Mutational series of a nanobody designed against a histidine-containing phosphotransfer protein

The target was a histidine-containing phosphotransfer protein from the grass family (Poaceae).

Target sequence: MDAANQLTALLNNMFATGLLDEQFQQLQMLQDPSAPDFVSEVVTLFCQDGERIIGELAKLLEKPTVDFDRVDAFVHQLKGSSASVGAQKVKNTCVQFREVCQLKSRDGCLKTLDLVRTEFYDLRGKFQTMLQLEKHIQGFK

Starting nanobody (VHH), numbered sequentially rather than by an antibody scheme: QLQLVESGGGLVQAGGSMRLSCAASRNTEDDIVGWHRQAPGKQRELVAKIYGGSTSYADSVKGRFTISRDNTKNTVYLQMNSLKVEDTAVYYCAAFDKGKILLYWGQGTQVTVSS

This is the structural model for those sequences.
């Protein structure tokens, strides 16, 4: 199976399972010969930034006194970037996260953090496969 | 947060010209700024894009539309010439902030081209 067919199958699966929504298609439309690496650059930045945010959330929620304003700020940032790249599952869990953060529920935030971590790393793994397939298509074969 | 407000839409005769404006609440020089359109029953499509000194256009508008930027007014323009009935759509300004990984949309402006 060539890399182009594998990439198409991967993306179709991500849409079918709700990992991605149509906003990812809008992101893909911004790529053209003047910005040939746009999608790969954005996805790479998203994965790096999301991993950092999840780490910072874990640190904040481990403290004896939780600074819920800072927790909310990080979750809001992850929600925004997830919505912008079309990461539907992560975005929806961030909405839930902000709700429990508003209730100032440490246990609610920890539970929701575990869920967003699971969904994010599933997405990140699939994005890494997507990037490998794109490099193969672009001549790293 | 970045706010984008489109203006300049309306009714125009086929063959005519129209200029759309996208006023931003901050400088968007480092953002990827695009004009998108959505005709009734169709998916939203990118029409024109500006990023740094580089511009690009959909094949359907190449040679007729020009995207430009005035950084002193934080405004991006779409000059539309030789308008056709098929250019009828809601036109949206979008800006993508790569550093924050955020895509911002305006509310849209209607362009109607009559024969």
């Amino acid at each position: 199976m060539d890399a182009a067919n594998q990439l198409t199958a991967l993306l179709n699966n991500m849409f079918a399972t709700g990992l991605l929504d149509e906003q990812f298609q809008q992101l893909q439309m911004l790529q053209d010969p003047s910005a040939p690496d746009f999608v790969s650059e954005v996805v790479t930045l998203f994965c790096q930034d999301g991993e950092r945010i999840i780490g910072e959330l874990a640190k904040l929620l481990e403290k004896p006194t939780v600074d819920f304003d800072r927790v909310d700020a990080f979750v809001h940032q992850l929600k925004g970037s997830s919505a912008s790249v079309g990461a539907q599952k992560v975005k929806n869990t961030c909405v839930q996260f902000r709700e429990v953060c508003q209730l100032k529920s440490r246990d609610g935030c920890l539970k929701t953090l575990d869920l967003v971590r699971t969904e994010f790393y599933d997405l990140r793994g699939k994005f890494q496969t997507m990037l490998q397939l794109e490099k193969h298509i672009q001549g790293f074969k | 947060q970045l706010q984008l407000v489109e203006s300049g839409g309306g009714l125009v005769q086929a063959g005519g010209s129209m200029r759309l404006s996208c006023a931003a609440s901050r400088n968007t020089e480092d953002d990827i700024v695009g004009w998108h359109r959505q005709a009734p029953g169709k998916q939203r499509e990118l029409v024109a894009k500006i990023y740094g000194g580089s511009t690009s256009y959909a094949d359907s508008v190449k040679g007729r539309f020009t995207i430009s930027r005035d950084n002193t007014k934080n405004t991006v323009y779409l000059q539309m010439n030789s308008l056709k009935v098929e250019d009828t759509a809601v036109y949206y300004c979008a800006a993508f902030d790569k550093g924050k990984i955020l895509l911002y949309w305006g509310q849209g402006t209607q362009v109607t081209v009559s024969s």

No experiments stand behind the structures or binding outcomes described here; all are computed predictions.

Variant 1. The F96M mutation seemed to hurt predicted binding relative to the starting design, which served as the first reference. F96, in CDR3 of the binder, lay against a hydrophobic patch formed by target L27, L30, F38 and V42. With methionine there, the binder could not be placed reliably on the target. A flexible, unbranched side chain probably filled this patch less well than a rigid aromatic ring, and the mutation was not kept.

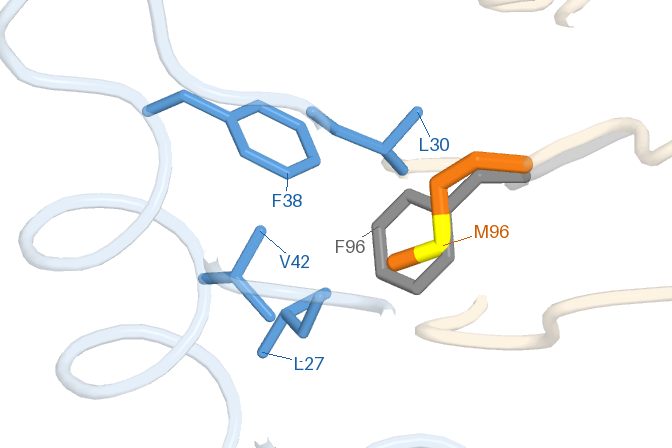
F96M with target L27, L30, F38 and V42; in the close-ups, the old side chain is gray, the new one orange and target residues blue. These views use one predicted model apiece and draw its polar contacts as dashes; some don't hold up in repeat predictions, and the text doesn't count them.

Variant 2. The predicted affinity of the F96L variant was lower than that of the reference. No dependable model of the complex emerged, so the contacts of leucine could not be assigned. Although hydrophobic, leucine is smaller than phenylalanine and lacks its flat face, which suggested that the patch around target L30 and F38 selected for size and shape as well as nonpolar character. F96 was retained.

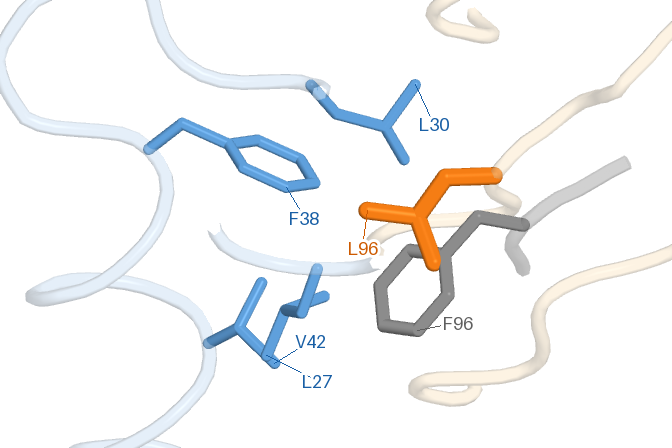
F96L, shown with target L27, L30, F38 and V42.

Variant 3. G99P was predicted to be affinity-enhancing. Neither glycine nor proline at this CDR3 position made a persistent contact with the target, but the neighboring binder residue K98 exchanged its packing against target F38 for packing against L45. Proline restricts the backbone where glycine leaves it free, so the mutation may have steadied the loop in a conformation suited to binding. This variant became the reference.

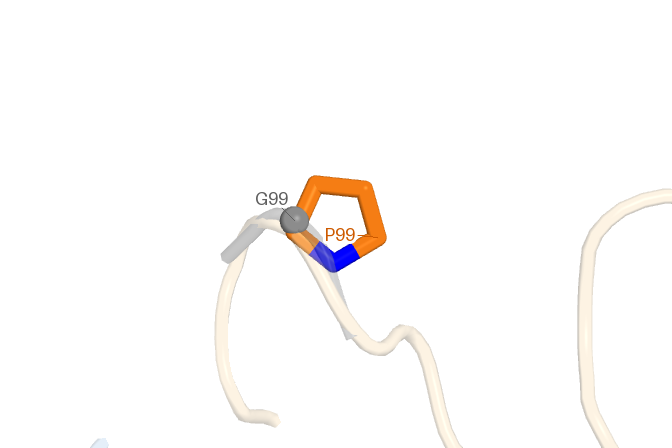
G99P, with no target residue near enough to be drawn.

Variant 4. The F96P mutation appeared to hurt predicted binding severely. It removed the ring that had rested on target L27, L30, F38 and V42, and the binding mode became uncertain. Proline has little reach toward such a patch, and it may also have distorted the base of CDR3. Unlike position 99, position 96 had a contacting side chain to lose, and the G99P design remained the reference.

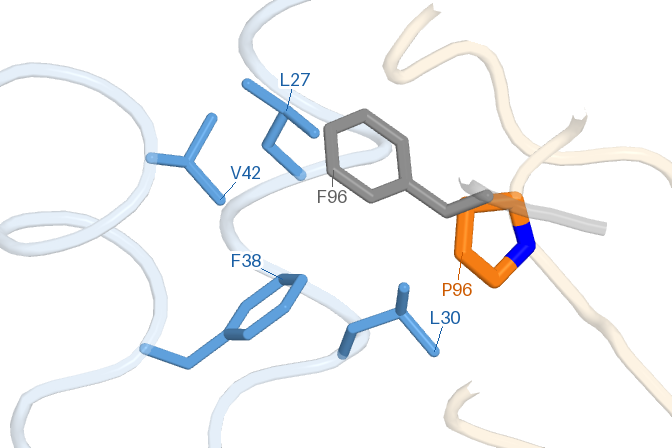
F96P beside target L27, L30, F38 and V42.

Variant 5. The computed affinity of the L102T variant fell below that of the reference. L102, in CDR3, had packed against target G80, whereas threonine only grazed target S84. Elsewhere, binder Y51 gained a contact with target A35, and binder L46 lost its contact with target L30. A glycine leaves the backbone of a helix exposed, and leucine probably covered that surface better than the shorter, more polar threonine. The mutation was discarded.

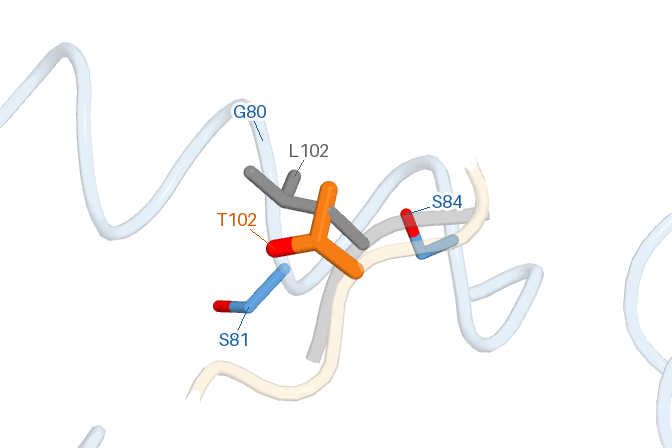
L102T with target G80, S81 and S84.

Variant 6. K98L was classed as affinity-reducing in the prediction. In the reference, this CDR3 lysine lay along target E41 and L45 and formed a salt bridge with E41. Leucine preserved only the contact with L45. Lysine seemed to suit the site because its aliphatic stem could meet a nonpolar neighbor while its charged tip paired with the glutamate, and K98 was kept.

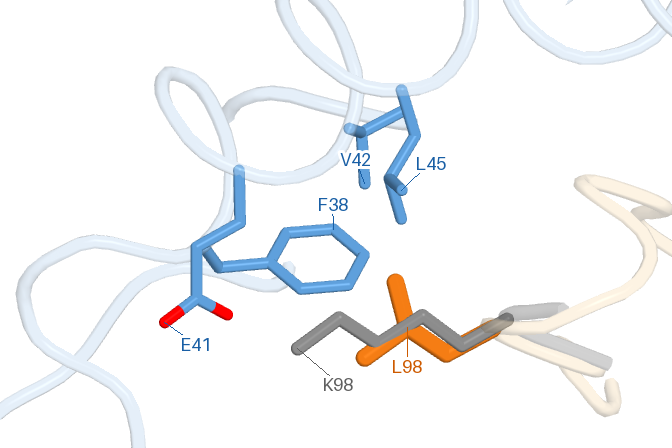
K98L with target F38, E41, V42 and L45.

Variant 7. The I101Y mutation seemed to do considerable harm to predicted binding. I101, in CDR3, had nestled against target L45, F46 and S81, but the tyrosine variant gave no trustworthy arrangement of the two proteins. The space between these helical residues may have been too confined for a long aromatic side chain bearing a hydroxyl group. The reference was unchanged.

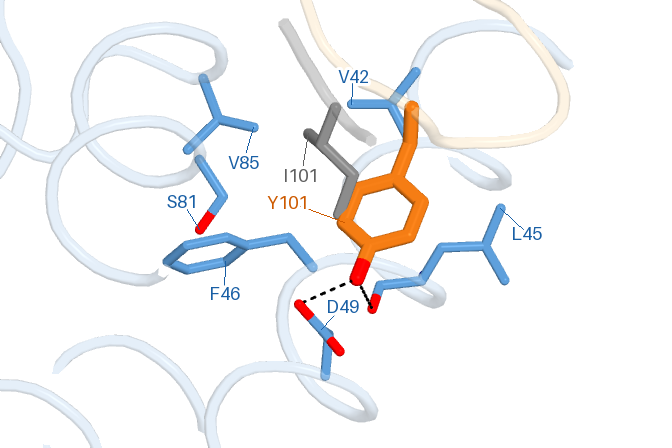
I101Y among target V42, L45, F46, D49, S81 and V85.

Variant 8. The modelled affinity of the F96E variant was far lower than that of the reference. Its position on the target could not be established. In the original binding mode, glutamate would have put a carboxylate among target L27, L30, F38 and V42, none of which offers a compensating charge. The cost of stripping water from that group probably added to the loss of the ring, and the mutation was rejected.

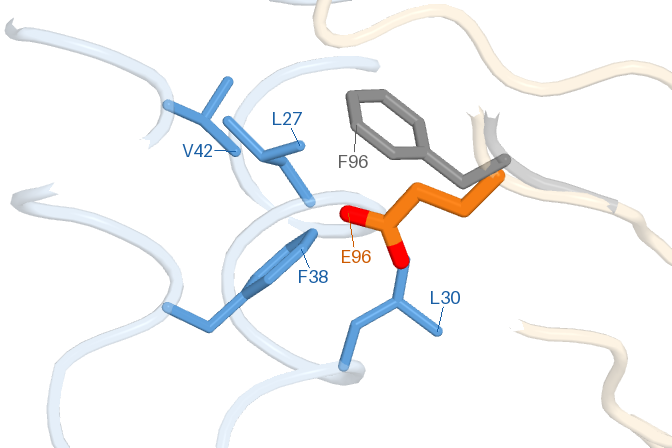
F96E superimposed on the pose of the earlier design, with target L27, L30, F38 and V42.

Variant 9. I101W was predicted to be strongly affinity-reducing. Isoleucine had fitted against target L45, F46 and S81, whereas tryptophan left the complex poorly defined. Because tryptophan offers ample hydrophobic surface, this result, taken with I101Y, suggested that a bulky ring was a poor match for the shape of the site. I101 was retained.

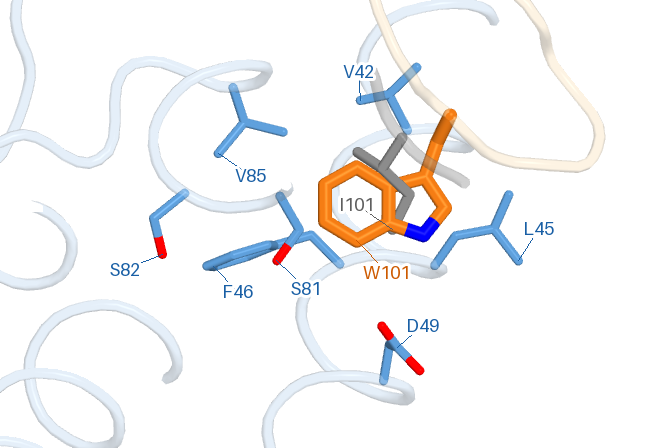
I101W among target V42, L45, F46, D49, S81, S82 and V85.

Variant 10. The F96I mutation appeared to weaken predicted binding greatly. No reliable placement was obtained from which to judge whether isoleucine still reached the patch around target L30 and F38. Isoleucine branches close to the backbone and probably could not span the surface covered by phenylalanine. The penalty was larger than for leucine, although the two were compared with different references. The mutation was not carried forward.

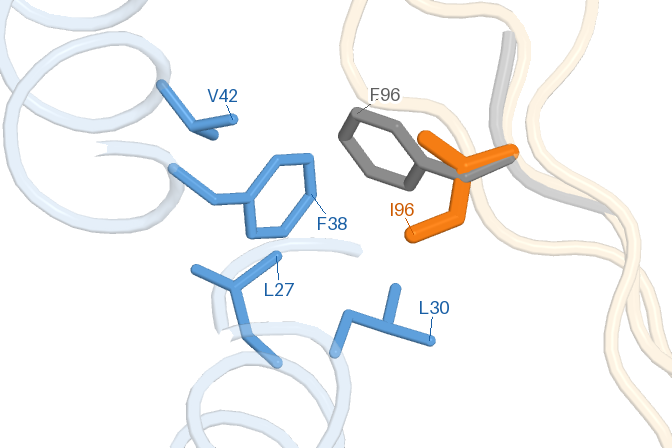
F96I overlaid on the pose of the earlier design, with target L27, L30, F38 and V42.

Variant 11. The predicted affinity of the D31L variant was higher than that of the reference. Position 31, in CDR1, had no consistent contact with the target as either aspartate or leucine, so the contacts did not explain the gain. Removing a negative charge might have favored approach to a site containing target D32, E41 and D49, but this remained conjecture. The variant, carrying G99P and D31L, became the reference.

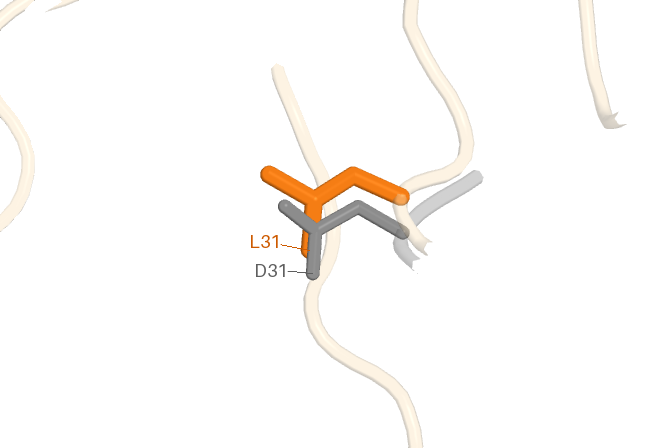
D31L, with no target residue close enough to appear.

Variant 12. I101Y, now made in the design containing D31L, was again predicted to be strongly affinity-reducing. I101 had the same target partners as before, L45, F46 and S81, and tyrosine once more left the binder without a well-supported position. The gain in CDR1 evidently did not relax the requirement at this CDR3 site, and the reference stood.

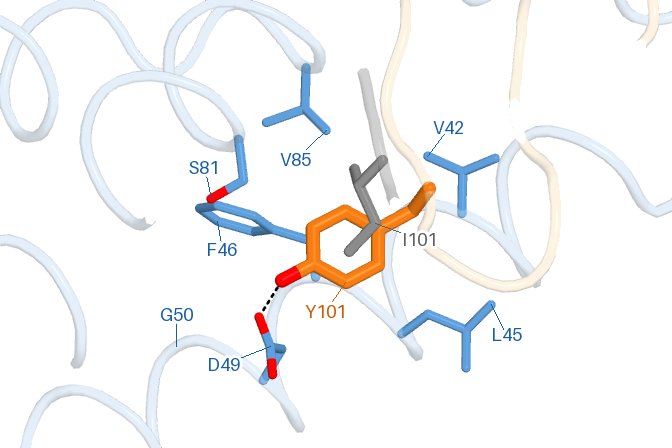
I101Y with target V42, L45, F46, D49, G50, S81 and V85.

Variant 13. The I101K mutation seemed to hurt modelled binding badly. The complex was too uncertain for lysine contacts to be assigned. Target D49 lay nearby as a possible charge partner, but isoleucine had occupied a largely nonpolar site against target L45 and F46. Lysine was probably both too long and too polar for it, and the mutation was dropped.

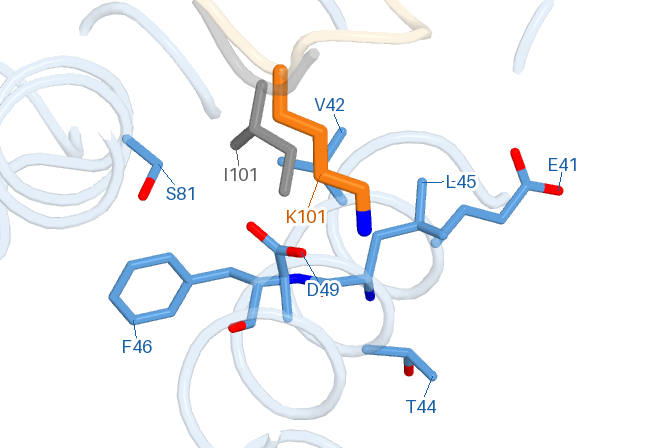
I101K placed on the pose of the earlier design, with target E41, V42, T44, L45, F46, D49 and S81.

Variant 14. The computed affinity of the L103F variant was far higher than that of the reference. L103, in CDR3, had engaged only target S84, through packing and a backbone hydrogen bond. Phenylalanine kept both interactions and also reached target Q23, Q26, L27 and L30. Since binder F96 also touched L27 and L30, the two rings probably formed a continuous nonpolar surface against that helix. This apparently outweighed the loss of a hydrogen bond from binder S56 to target D32 and of packing between binder K98 and target E41. The variant became the reference.

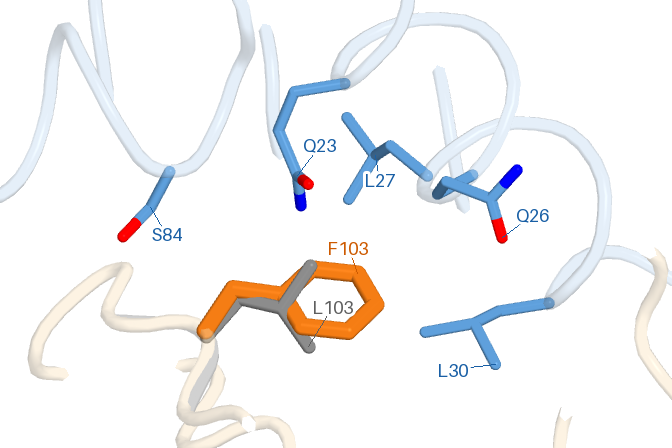
L103F with target Q23, Q26, L27, L30 and S84.

Variant 15. L102T, repeated in the design containing F103, was predicted to be affinity-reducing. As in variant 5, packing against target G80 gave way to a marginal contact with target S84. Binder I101 gained a backbone hydrogen bond to S84, which evidently did not compensate. The same result in two backgrounds supported a role for leucine in covering G80, and L102 was kept.

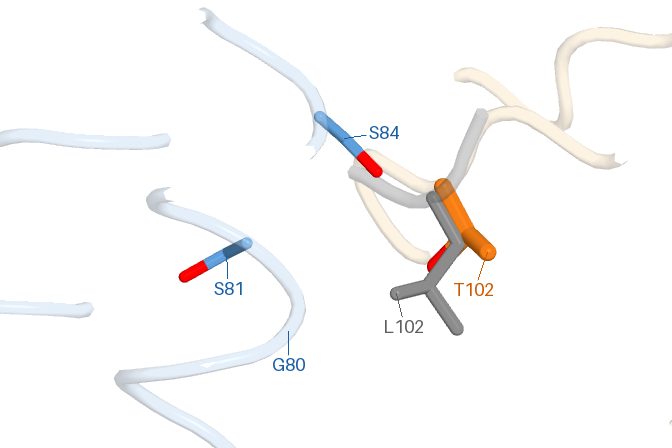
L102T beside target G80, S81 and S84.

Variant 16. The F103N mutation appeared to reduce predicted binding sharply. Asparagine maintained the backbone hydrogen bond and packing with target S84 but lost the contacts with Q23, Q26, L27 and L30, while binder K98 regained contact with target F38. Leucine, phenylalanine and asparagine all held S84, so the advantage of phenylalanine most likely came from the additional reach of its ring. F103 was retained.

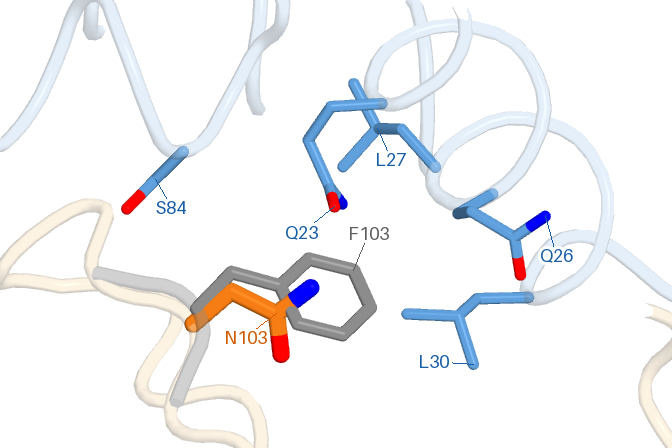
F103N with target Q23, Q26, L27, L30 and S84.

Variant 17. The predicted affinity of the F96V variant was far lower than that of the reference. Valine only brushed target L30 and F38 and no longer reached L27 or V42. Elsewhere in the binder, S56 formed a hydrogen bond to target D32, K98 met target F38, and I101 made a backbone hydrogen bond to target S84. These additions did not offset what was probably an underfilled hydrophobic patch, and the mutation was not adopted.

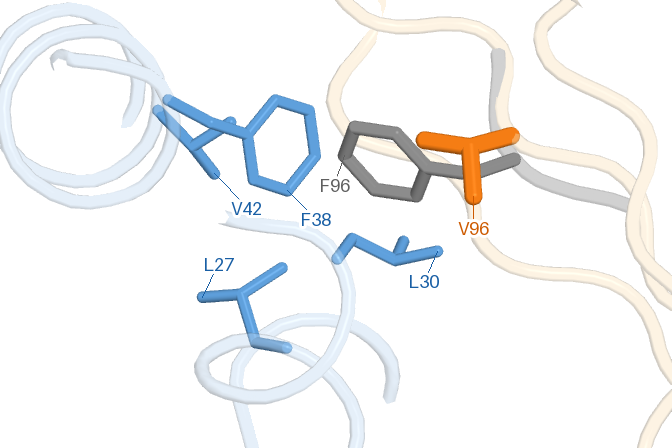
F96V with target L27, L30, F38 and V42.

The best design overall was variant 14, which carried D31L, G99P and L103F. It ranked far above the starting design in predicted binding, and its interface was modelled with confidence.

Final sequence: QLQLVESGGGLVQAGGSMRLSCAASRNTEDLIVGWHRQAPGKQRELVAKIYGGSTSYADSVKGRFTISRDNTKNTVYLQMNSLKVEDTAVYYCAAFDKPKILFYWGQGTQVTVSS

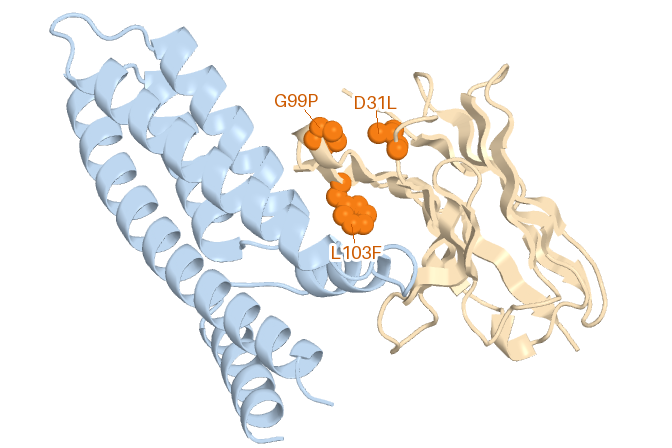
The whole final complex, with the target in pale blue, the binder in pale orange and the side chains that differ from the start as orange spheres.

Taken together, the predictions favored a binder whose CDR3 presented closely fitted hydrophobic side chains to the target helices. Phenylalanine was preferred at binder position 96, against target L27, L30, F38 and V42, and at position 103, against target Q23, Q26, L27, L30 and S84. Aliphatic residues were preferred at the positions just before 103, with isoleucine at 101 against target L45, F46 and S81, and leucine at 102 over target G80. Lysine was favored over leucine at 98, where it paired with target E41. Proline at 99 and leucine at 31 improved predicted binding without lasting contacts of their own.

Other binder residues surrounded this core in the final model. I32 lay against target L30 and F38, and K49 formed a salt bridge with target D32 and a hydrogen bond to the backbone of target L30. In the framework, H36, Q43, R44 and W105 supplied hydrogen bonds to the cluster of target Q23, Q25 and Q26, and L46 touched target M29. None of these positions was mutated, so their individual importance remained untested.

The predictions disfavored every nonaromatic replacement tried at binder position 96, including the hydrophobic ones, as well as large rings or lysine at 101, threonine at 102, and leucine or asparagine at 103. They favored matching the size and shape of each side chain to its site over simply adding hydrophobic bulk, and hydrogen bonds gained elsewhere did not make up for lost packing in CDR3.